The surface that this antibody Fv covers on its target, a DUF4476 domain-containing protein from Adineta steineri, is largely helical, with adjoining loops and a mixture of polar and hydrophobic side chains. All structures and outcomes here are computed, so every statement about binding is a prediction untested by experiment.

Target sequence: MNSYIFNNLINFSGKNGSIAEKLEIMKIAIGACGGITTSQLVQLMQFLPSDDDKLELAKTAYGYVRDPDSYYTNVGEAFSYDDTQAQLHAYIHRY

Starting antibody: VH: EVQLVESGGGLVKPGGSLKLSCTASGFTFSFRFMSWVRQTPEKRLEWVAFINADSNLKYYPDTVKGRFTISRDNAENTLYLQMSSLKSEDTAIYYCARTNHFLMEYWGLGTTLTVSS VL: DIQMTQSPSSLSASLGGRVTITCKASQDVSKYVAWYQHKPGKGPRLLIHYTSQRPPGIPSRFSGSGSGRDYSFSISNLEPEDVATYYCLQYNYGSSFGAGTKLELK

This is the structural model for those sequences.
């Protein structure tokens, strides 16, 4: 994601407000802005306090990641629980 | 395992300055948001600073804004708190914390600052 | 801006017993409430987040509940290592801590 667009997104994400709205805006921005690095994705995930919301964002972002070899290592570290990492892995490898 | 080790606390006179450090290990420090939280002598917990991974987003409460500066060196896995114009009310144990949203997930052991004449 | 009113300020209870600590937020915090255990010489330990979720390694005798402005935290089957100060945190609108509850054993 372009650094100007990303900085605007994290400034929005850092303000007080609805977690559900932040998640939807993150998903829209990832889809609209030509991709995201795993470093940027992990930063966005850290504005989502629930592993369920982190997982939803990670699943949405998977096809847009520009450094896919780093995906499992970097994204897995953003979850609070090991079983969420396993759910992500199962989702990605479901066929 | 996640480890956070604070250092640099000590005794300082009012109006003085001090820089705290926190060394991180067991996670990718450069991806993580970090905070400083202090415990006062009255045993109250107070958040005092937040920084994102790229250092372009920093937050402070009004009680320390303009006097405290949070910073980080991602190459050295180190978080800092530069404190100036110190007051007796700043006397506390200062904790470094790995932060998710505004939730502190992991905390260090703390370093003690005493501001006294 | 959000005040967390924590009650009681101190508790004394027997081994094997049960205690409950409450926090009332000054406004709705949408279940973004956490509970910490703090012992002298150590950093705070996260016991509960999002009202009722336990991080890995936290025993099931620690529990939480609540919604809106009203939140509760309970310890069942009290053990000697449970002697500590406990804090609530709301984390929906910045970070605001309760004043703490000191737990002692009889």
């Amino acid at each position: 994601m372009n650094s100007y667009i990303f900085n605007n997104l994290i400034n929005f994400s850092g303000k007080n407000g609805s977690i559900a709205e932040k998640l939807e805006i993150m998903k829209i921005a990832i889809g609209a802005c030509g991709g995201i690095t795993t470093s940027q994705l992990v930063q966005l995930m850290q504005f989502l306090p629930s592993d369920d919301d982190k997982l939803e964002l990670a699943k949405t972002a998977y096809g847009y990641v520009r450094d896919p070899d780093s995906y499992y290592t970097n994204v897995g570290e953003a979850f609070s629980y090991d079983d969420t990492q396993a759910q992500l892995h199962a989702y990605i490898h479901r066929y | 395992e996640v480890q956070l080790v604070e250092s640099g606390g000590g005794l300082v006179k009012p109006g003085g300055s001090l820089k705290l450090s926190c060394t991180a290990s067991g996670f990718t420090f450069s991806f993580r948001f970090m905070s400083w939280v202090r415990q006062t002598p009255e045993k109250r917990l107070e958040w005092v600073a937040f920084i994102n991974a790229d250092s372009n987003l920093k937050y402070y409460p009004d009680t320390v804004k303009g006097r405290f500066t949070i910073s980080r060196d991602n190459a050295e896995n180190t978080l800092y708190l530069q404190m100036s114009s110190l007051k007796s009310e700043d006397t506390a144990i200062y904790y470094c914390a790995r932060t998710n949203h505004f939730l502190m997930e992991y905390w260090g052991l703390g370093t003690t600052l005493t501001v006294s004449s | 801006d959000i005040q967390m009113t924590q009650s009681p300020s101190s508790l004394s209870a027997s081994l094997g017993g049960r205690v409950t600590i409450t926090c009332k937020a000054s406004q709705d915090v949408s279940k973004y409430v956490a509970w910490y255990q703090h012992k002298p010489g150590k950093g705070p330990r996260l016991l509960i987040h999002y009202t009722s979720q336990r991080p890995p390694g936290i025993p099931s005798r620690f529990s939480g509940s609540g919604s809106g402005r009203d939140y509760s935290f309970s310890i069942s089957n009290l053990e000697p290592e449970d002697v500590a100060t406990y804090y609530c945190l709301q984390y929906n609108y910045g970070s605001s801590f309760g004043a703490g509850t000191k737990l002692e054993l009889k």

Numbering runs sequentially along each chain rather than following an antibody scheme. Antibody residues are marked heavy or light, and unmarked residues belong to the target. The heavy chain faces the helical residues around Gln43, Gln46, Phe47 and Glu77, while the light chain reaches the loop residues Asn16, Pro49 and Tyr81. Each design is made from, and compared with, the incumbent, the best design so far.

## Design 1: light 54 and 94

With light Arg54 to Leu and light Gly94 to Tyr, the design ranks about level with the starting antibody, which remains the incumbent. Light 54 only grazes Tyr81 with either side chain. The tyrosine loses the glycine's backbone hydrogen bond to Asn16 and finds no lasting contact, suggesting that this bond is dispensable.

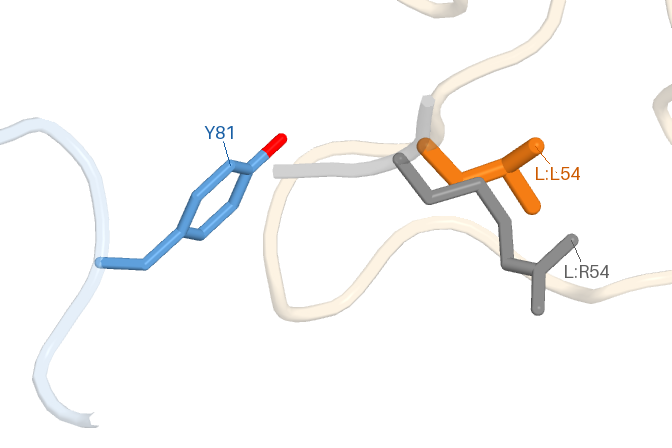
Light Arg54 to Leu beside Tyr81, with the old side chain gray, the new one orange and target residues blue. Only one of the repeated predictions is pictured each time, with dashes for its possible hydrogen bonds; the text goes by what most predictions agree on, which may be fewer bonds.

## Design 2: heavy 27 and 32

Heavy Phe27 to Arg with heavy Arg32 to Pro is predicted to bind far more weakly, and no reliable complex emerges. Heavy Arg32 originally hydrogen-bonds to the backbone of Glu77 and rests against Ala78; proline can donate no such bond. Heavy Phe27 has no stable target contact, but its replacement might disturb CDR-H1 itself.

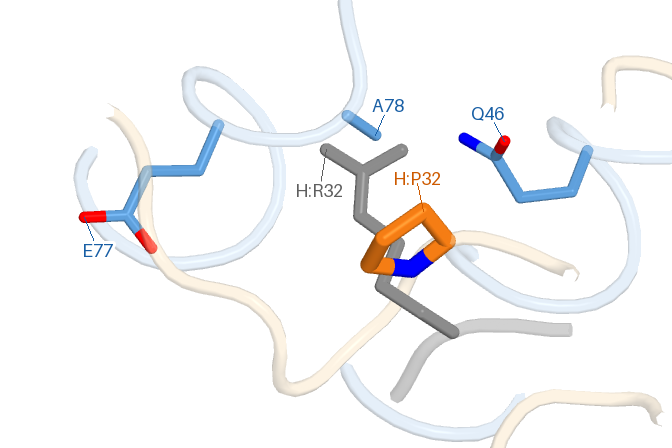
Heavy Arg32 to Pro, with Gln46, Glu77 and Ala78.

## Design 3: heavy 57 and light 92

Combining heavy Leu57 to Met with light Asn92 to Lys weakens the modelled interaction. Methionine keeps the leucine's contact with Phe47 and adds Ile10 and Asn11, while light 92 stays peripheral. Despite some new packing elsewhere, hydrogen bonds from heavy Asn52 to Gln43 and heavy Glu105 to Ser80 disappear, which may outweigh the gains.

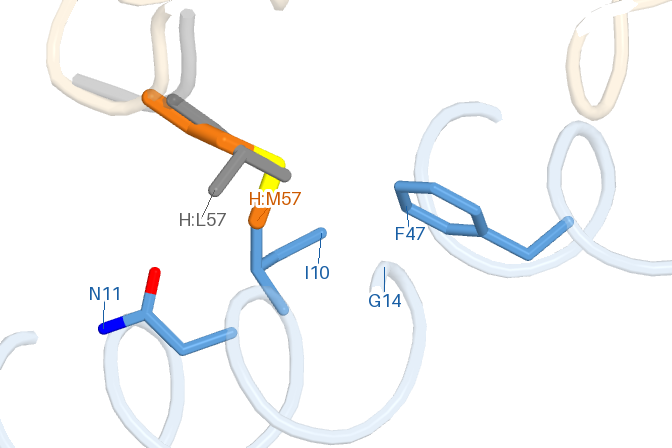
Heavy Leu57 to Met, with Ile10, Asn11, Gly14 and Phe47.

## Design 4: heavy 53 and 99

Heavy Ala53 to Tyr and heavy Thr99 to Ile together rank far worse, leaving the binding mode uncertain. The alanine sits against Gln43 and the threonine just brushes Gln46. Both replacements are larger, so crowding against this helix is plausible, although neither is tested alone.

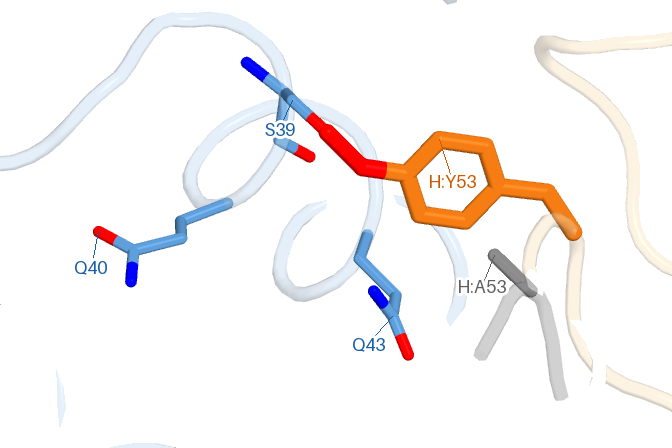
Heavy Ala53 to Tyr, with Ser39, Gln40 and Gln43.

## Design 5: heavy 100 and 101

Substituting heavy Asn100 to Ile and heavy His101 to Met is predicted to weaken binding greatly, with no dependable model of the complex. In the incumbent, the asparagine hydrogen-bonds to Lys54, and the histidine nestles among Ile19, Phe47 and Pro49 while its backbone bonds to that of Gln46. Losing both the polar amide and the flat ring probably undermines the fit of CDR-H3.

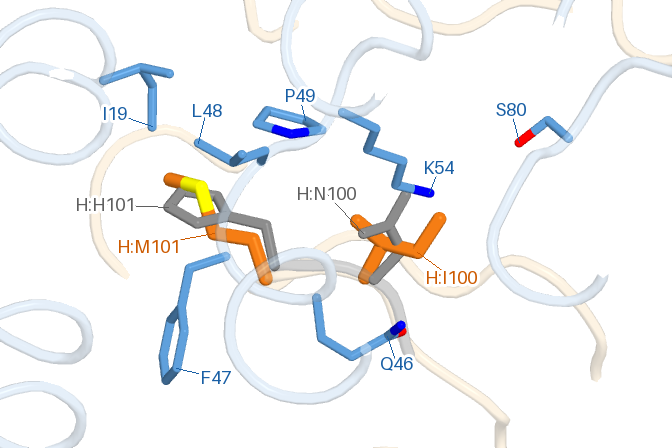
Heavy Asn100 to Ile and His101 to Met, with Ile19, Gln46, Phe47, Pro49 and Lys54.

## Design 6: heavy 27 and 28

The pair heavy Phe27 to Asn and heavy Thr28 to Arg is inferior by the score. Arginine trades the threonine's hydrogen bond to Glu77 for a salt bridge, and also bonds to Asn74. However, heavy Phe31 loses Asn74 and heavy Asn52 loses its bond to Gln43. Heavy 27 makes no lasting target contact in either form, so any cost there is presumably indirect.

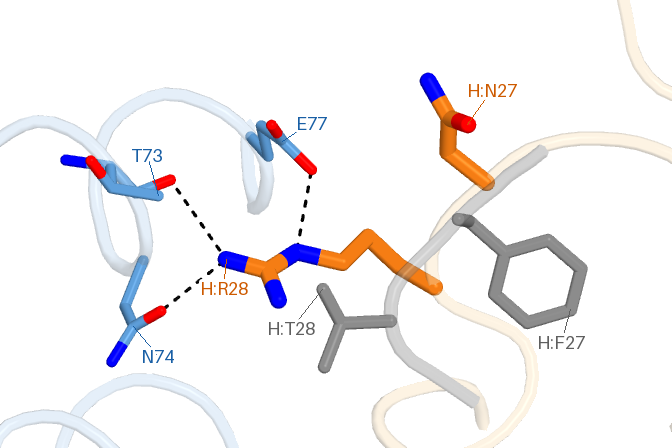
Heavy Thr28 to Arg and Phe27 to Asn, with Thr73, Asn74 and Glu77.

## Design 7: heavy 33 and light 54

When heavy Phe33 to Gly accompanies light Arg54 to His, the modelled interaction gets much weaker and its geometry cannot be trusted. The phenylalanine lies across Gln43, Gln46 and Phe47, and glycine leaves nothing to fill that space. This seems the likelier cause, since light Arg54 scarcely reaches Tyr81.

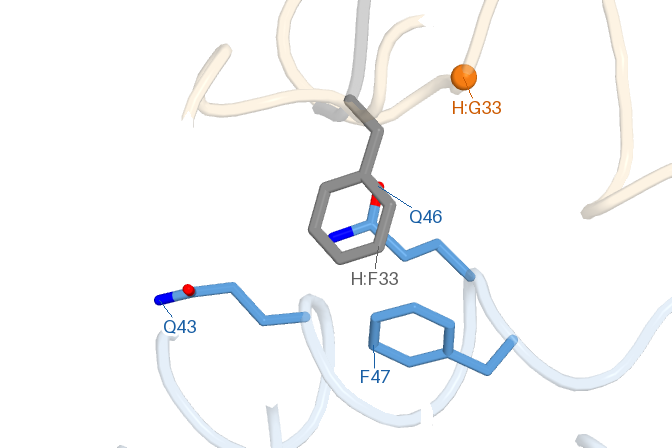
Heavy Phe33 to Gly, with Gln43, Gln46 and Phe47.

## Design 8: heavy 33

Heavy Phe33 to Leu, on its own, is predicted to bind more tightly and becomes the incumbent. Leucine retains the packing against Gln46 and Phe47 but lets go of Gln43, as does heavy Asn52. A smaller hydrophobic side chain may settle more easily here, but these lost contacts do not explain the gain.

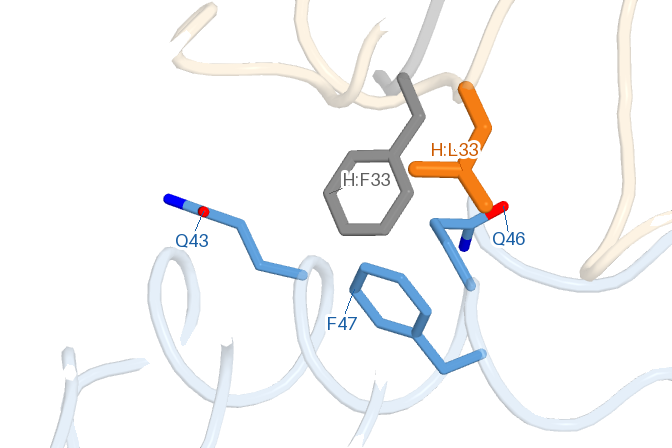
Heavy Phe33 to Leu, with Gln43, Gln46 and Phe47.

## Design 9: heavy 100 and light 93

Heavy Asn100 to Val with light Tyr93 to Asp ranks worse than design 8. Valine still touches Pro49 but cannot reproduce the asparagine's hydrogen bonds to Lys54 and the Pro49 backbone. The aspartate keeps contact with Asn16 and adds a hydrogen bond, while light Gly94 loses its own. As in design 5, heavy 100 may need a polar side chain.

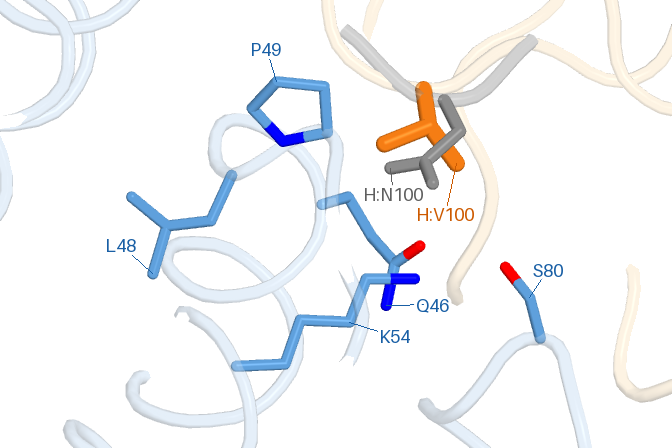
Heavy Asn100 to Val, with Gln46, Leu48, Pro49, Lys54 and Ser80.

## Design 10: heavy 52 and 56

Heavy Asn52 to Tyr plus heavy Asn56 to His is far inferior by the score. The tyrosine presses on Ile10 and Phe47, which the asparagine only skims, but heavy 56 loses its faint contact with Asn7 and Ile10. Heavy Asp54 also gives up its bond to Gln43, so the added bulk may displace CDR-H2.

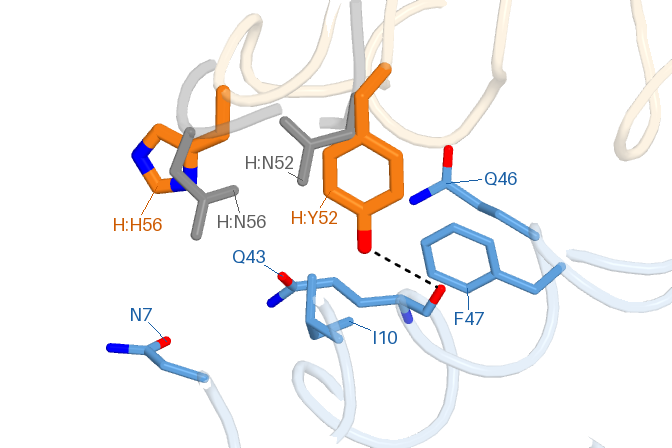
Heavy Asn52 to Tyr and Asn56 to His, with Asn7, Ile10, Gln43, Gln46 and Phe47.

## Design 11: heavy 57 and light 91

Predicted binding weakens sharply with heavy Leu57 to Asn and light Tyr91 to Asn, and no credible complex forms. In the incumbent the leucine covers Ile10, Asn11 and Phe47, and the tyrosine leans on Pro49. Small polar amides are probably poor partners for both of these largely hydrophobic patches.

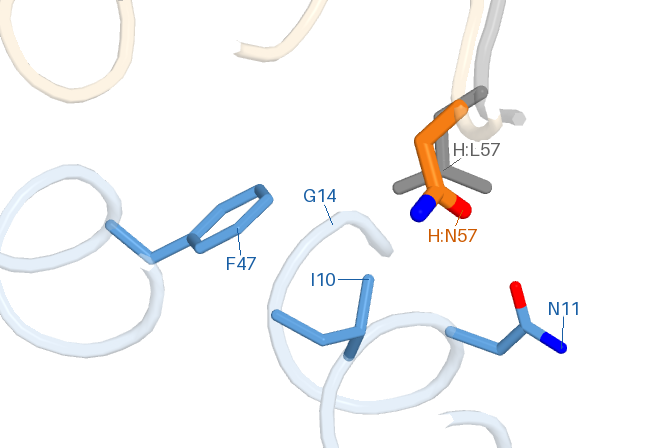
Heavy Leu57 to Asn, with Ile10, Asn11, Gly14 and Phe47.

## Design 12: heavy 57 and light 32

Heavy Leu57 to Arg, together with light Tyr32 to Phe, ranks far worse and cannot be placed reliably on the target. Phenylalanine preserves the ring that meets Ile19 and Pro49, dropping only a hydroxyl. Arginine puts a charge where leucine lies against Ile10 and Phe47, making it the more likely liability.

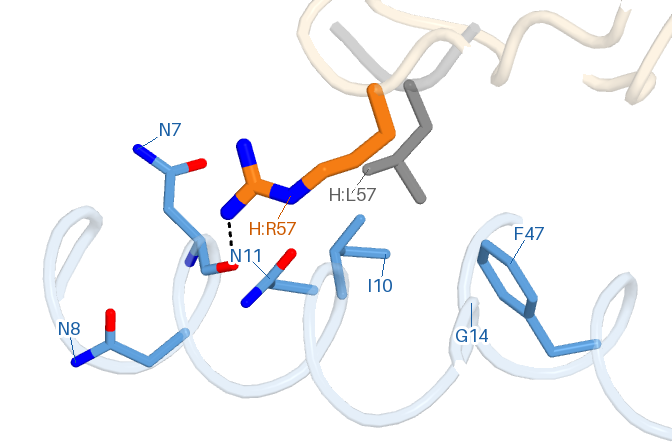
Heavy Leu57 to Arg, with Asn7, Asn8, Ile10, Asn11, Gly14 and Phe47.

## Design 13: light 32 and 54

Light Tyr32 to Leu with light Arg54 to Leu is predicted to strengthen binding, and both join heavy Leu33 in the new incumbent. Light Leu32 releases Ile19 but keeps Pro49, a suitably nonpolar partner, while light Leu54 just reaches Tyr81. Elsewhere, heavy Phe31 gains Ser39 and light Tyr93 gains Lys15, though heavy-chain contacts with Ala78, Gln43 and Pro49 lapse. The neutral result of design 1 points tentatively to light 32, but neither substitution is isolated.

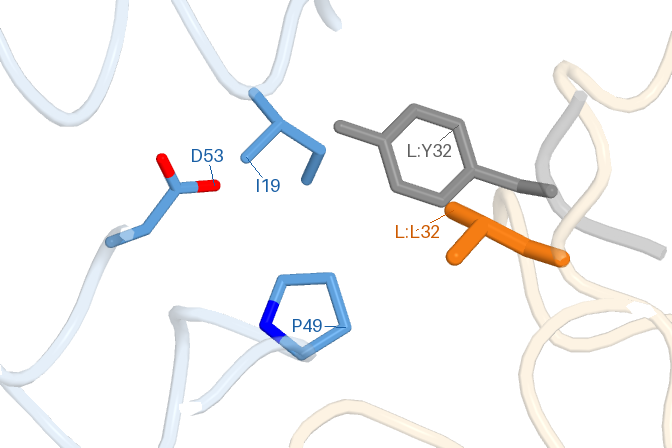
Light Tyr32 to Leu, with Ile19, Pro49 and Asp53.

## Design 14: heavy 57 and light 93

With heavy Leu57 to Met and light Tyr93 to Asp, the design is predicted to bind much more weakly than design 13, and its placement is uncertain. The leucine's fit against Phe47 and the tyrosine's against Lys15 and Asn16 are altered at once. Each substitution has already appeared in a poorer design, but always with a partner, so their costs cannot be separated.

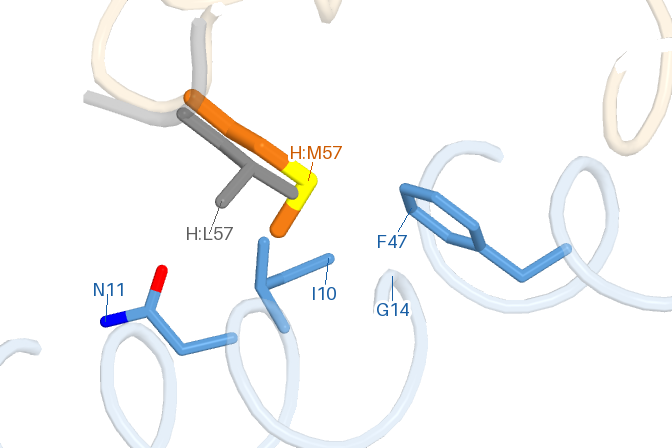
Heavy Leu57 to Met, with Ile10, Asn11, Gly14 and Phe47.

## Design 15: heavy 57 and 99

Heavy Leu57 to Tyr and heavy Thr99 to Tyr make the modelled interaction far weaker, without a convincing bound structure. Large rings replace a leucine lying against Phe47 and a threonine at the edge of Gln46. Either site may lack room, consistent with design 4, which also enlarges heavy 99.

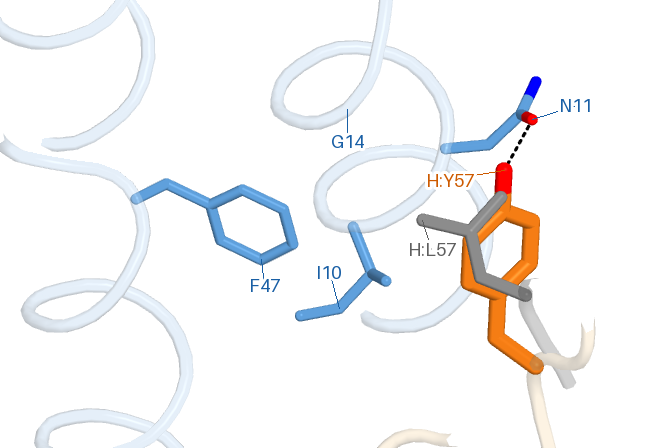
Heavy Leu57 to Tyr, with Ile10, Asn11, Gly14 and Phe47.

## Design 16: heavy 31 and 33

Heavy Phe31 to Leu with heavy Leu33 to Phe is superior by the score and becomes the incumbent. Heavy Leu31 keeps Ser39 and Asn74 but loses Val42, and the restored heavy Phe33 adds Gln43 to its packing on Gln46 and Phe47. Both residues gain backbone hydrogen bonds to Gln46, and heavy Asn52 and Asp54 bond to Gln43 again, although heavy Asn100 loses its bond to Pro49 and light Tyr93 leaves Lys15. Since design 8 favors leucine at heavy 33, the preference there may depend on context, with a smaller heavy 31 perhaps letting the loop seat the ring better.

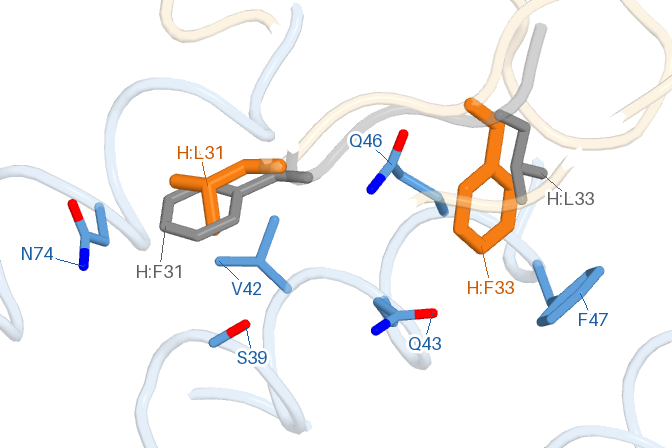
Heavy Phe31 to Leu and Leu33 to Phe, with Ser39, Val42, Gln43, Gln46, Phe47 and Asn74.

## Design 17: light 53 and 94

Light Gln53 to Lys and light Gly94 to Leu leave predicted binding essentially unchanged, and neither is kept. Light 53 remains at the fringe of Tyr81, and light 94 has no persistent contact before or after. Light Tyr93 regains Lys15 while heavy Phe50 loses Phe47, shifts that may offset each other.

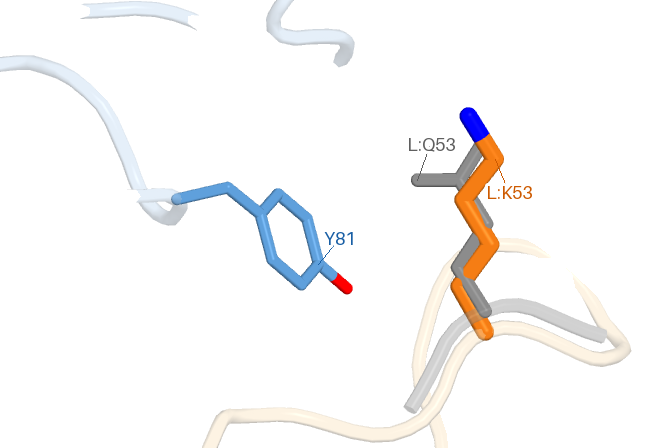
Light Gln53 to Lys, with Tyr81.

## Design 18: heavy 28

Heavy Thr28 to Gln ranks about the same as design 16, which stands. The threonine hydrogen-bonds to Glu77 through both backbone and side chain, whereas the longer glutamine lies against Glu77 and bonds to Asn74. The two polar arrangements appear interchangeable.

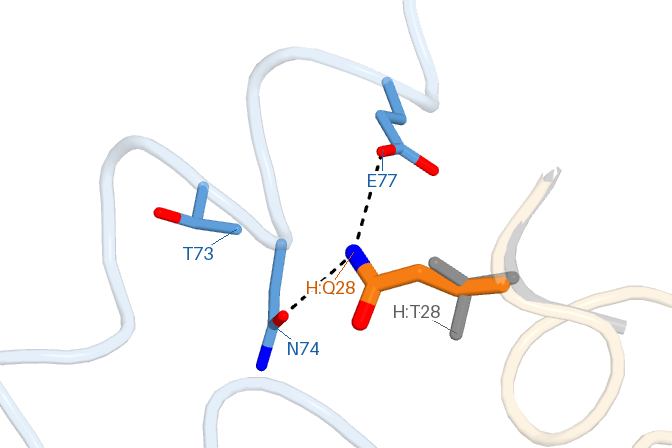
Heavy Thr28 to Gln, with Thr73, Asn74 and Glu77.

## What the predictions favor

Design 16 is the best overall, ranking far better than the starting antibody and giving a confidently modelled interface. It carries heavy Phe31 to Leu, light Tyr32 to Leu and light Arg54 to Leu, with heavy 33 back at phenylalanine.

Final antibody: VH: EVQLVESGGGLVKPGGSLKLSCTASGFTFSLRFMSWVRQTPEKRLEWVAFINADSNLKYYPDTVKGRFTISRDNAENTLYLQMSSLKSEDTAIYYCARTNHFLMEYWGLGTTLTVSS VL: DIQMTQSPSSLSASLGGRVTITCKASQDVSKLVAWYQHKPGKGPRLLIHYTSQLPPGIPSRFSGSGSGRDYSFSISNLEPEDVATYYCLQYNYGSSFGAGTKLELK

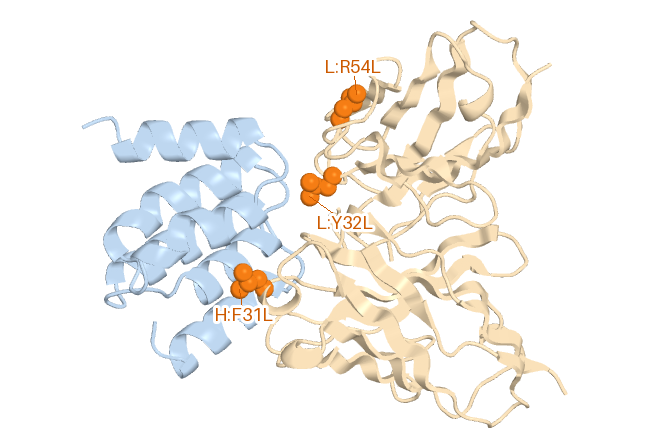
The final complex, with the target pale blue, the antibody pale orange and side chains that differ from the start as orange spheres.

The predictions favor a binder centered on Gln43, Gln46, Phe47 and Pro49. Heavy 33 suits a hydrophobic side chain, phenylalanine when heavy 31 is leucine, and heavy Arg32 supplies hydrogen bonds to Gln46 and the Glu77 backbone. Heavy His101 fits among Ile19, Phe47 and Pro49, beside a polar heavy Asn100 that reaches Lys54. CDR-H2 does best with compact residues at heavy 52 to 54 facing Gln43, and with leucine at heavy 57. Light Leu32 covers Pro49, and light His49, Leu54 and Pro56 meet Tyr81. Heavy 28 accepts threonine or glutamine, and light 53 and 94 appear tolerant.

Although the evidence comes from paired substitutions, the predictions argue against glycine at heavy 33, proline at heavy 32, nonpolar residues at heavy 100, extra bulk at heavy 52, 53 or 99, and replacing heavy Phe27 or Leu57. They give little reason to add a salt bridge or more packing at the expense of the hydrogen bonds around it.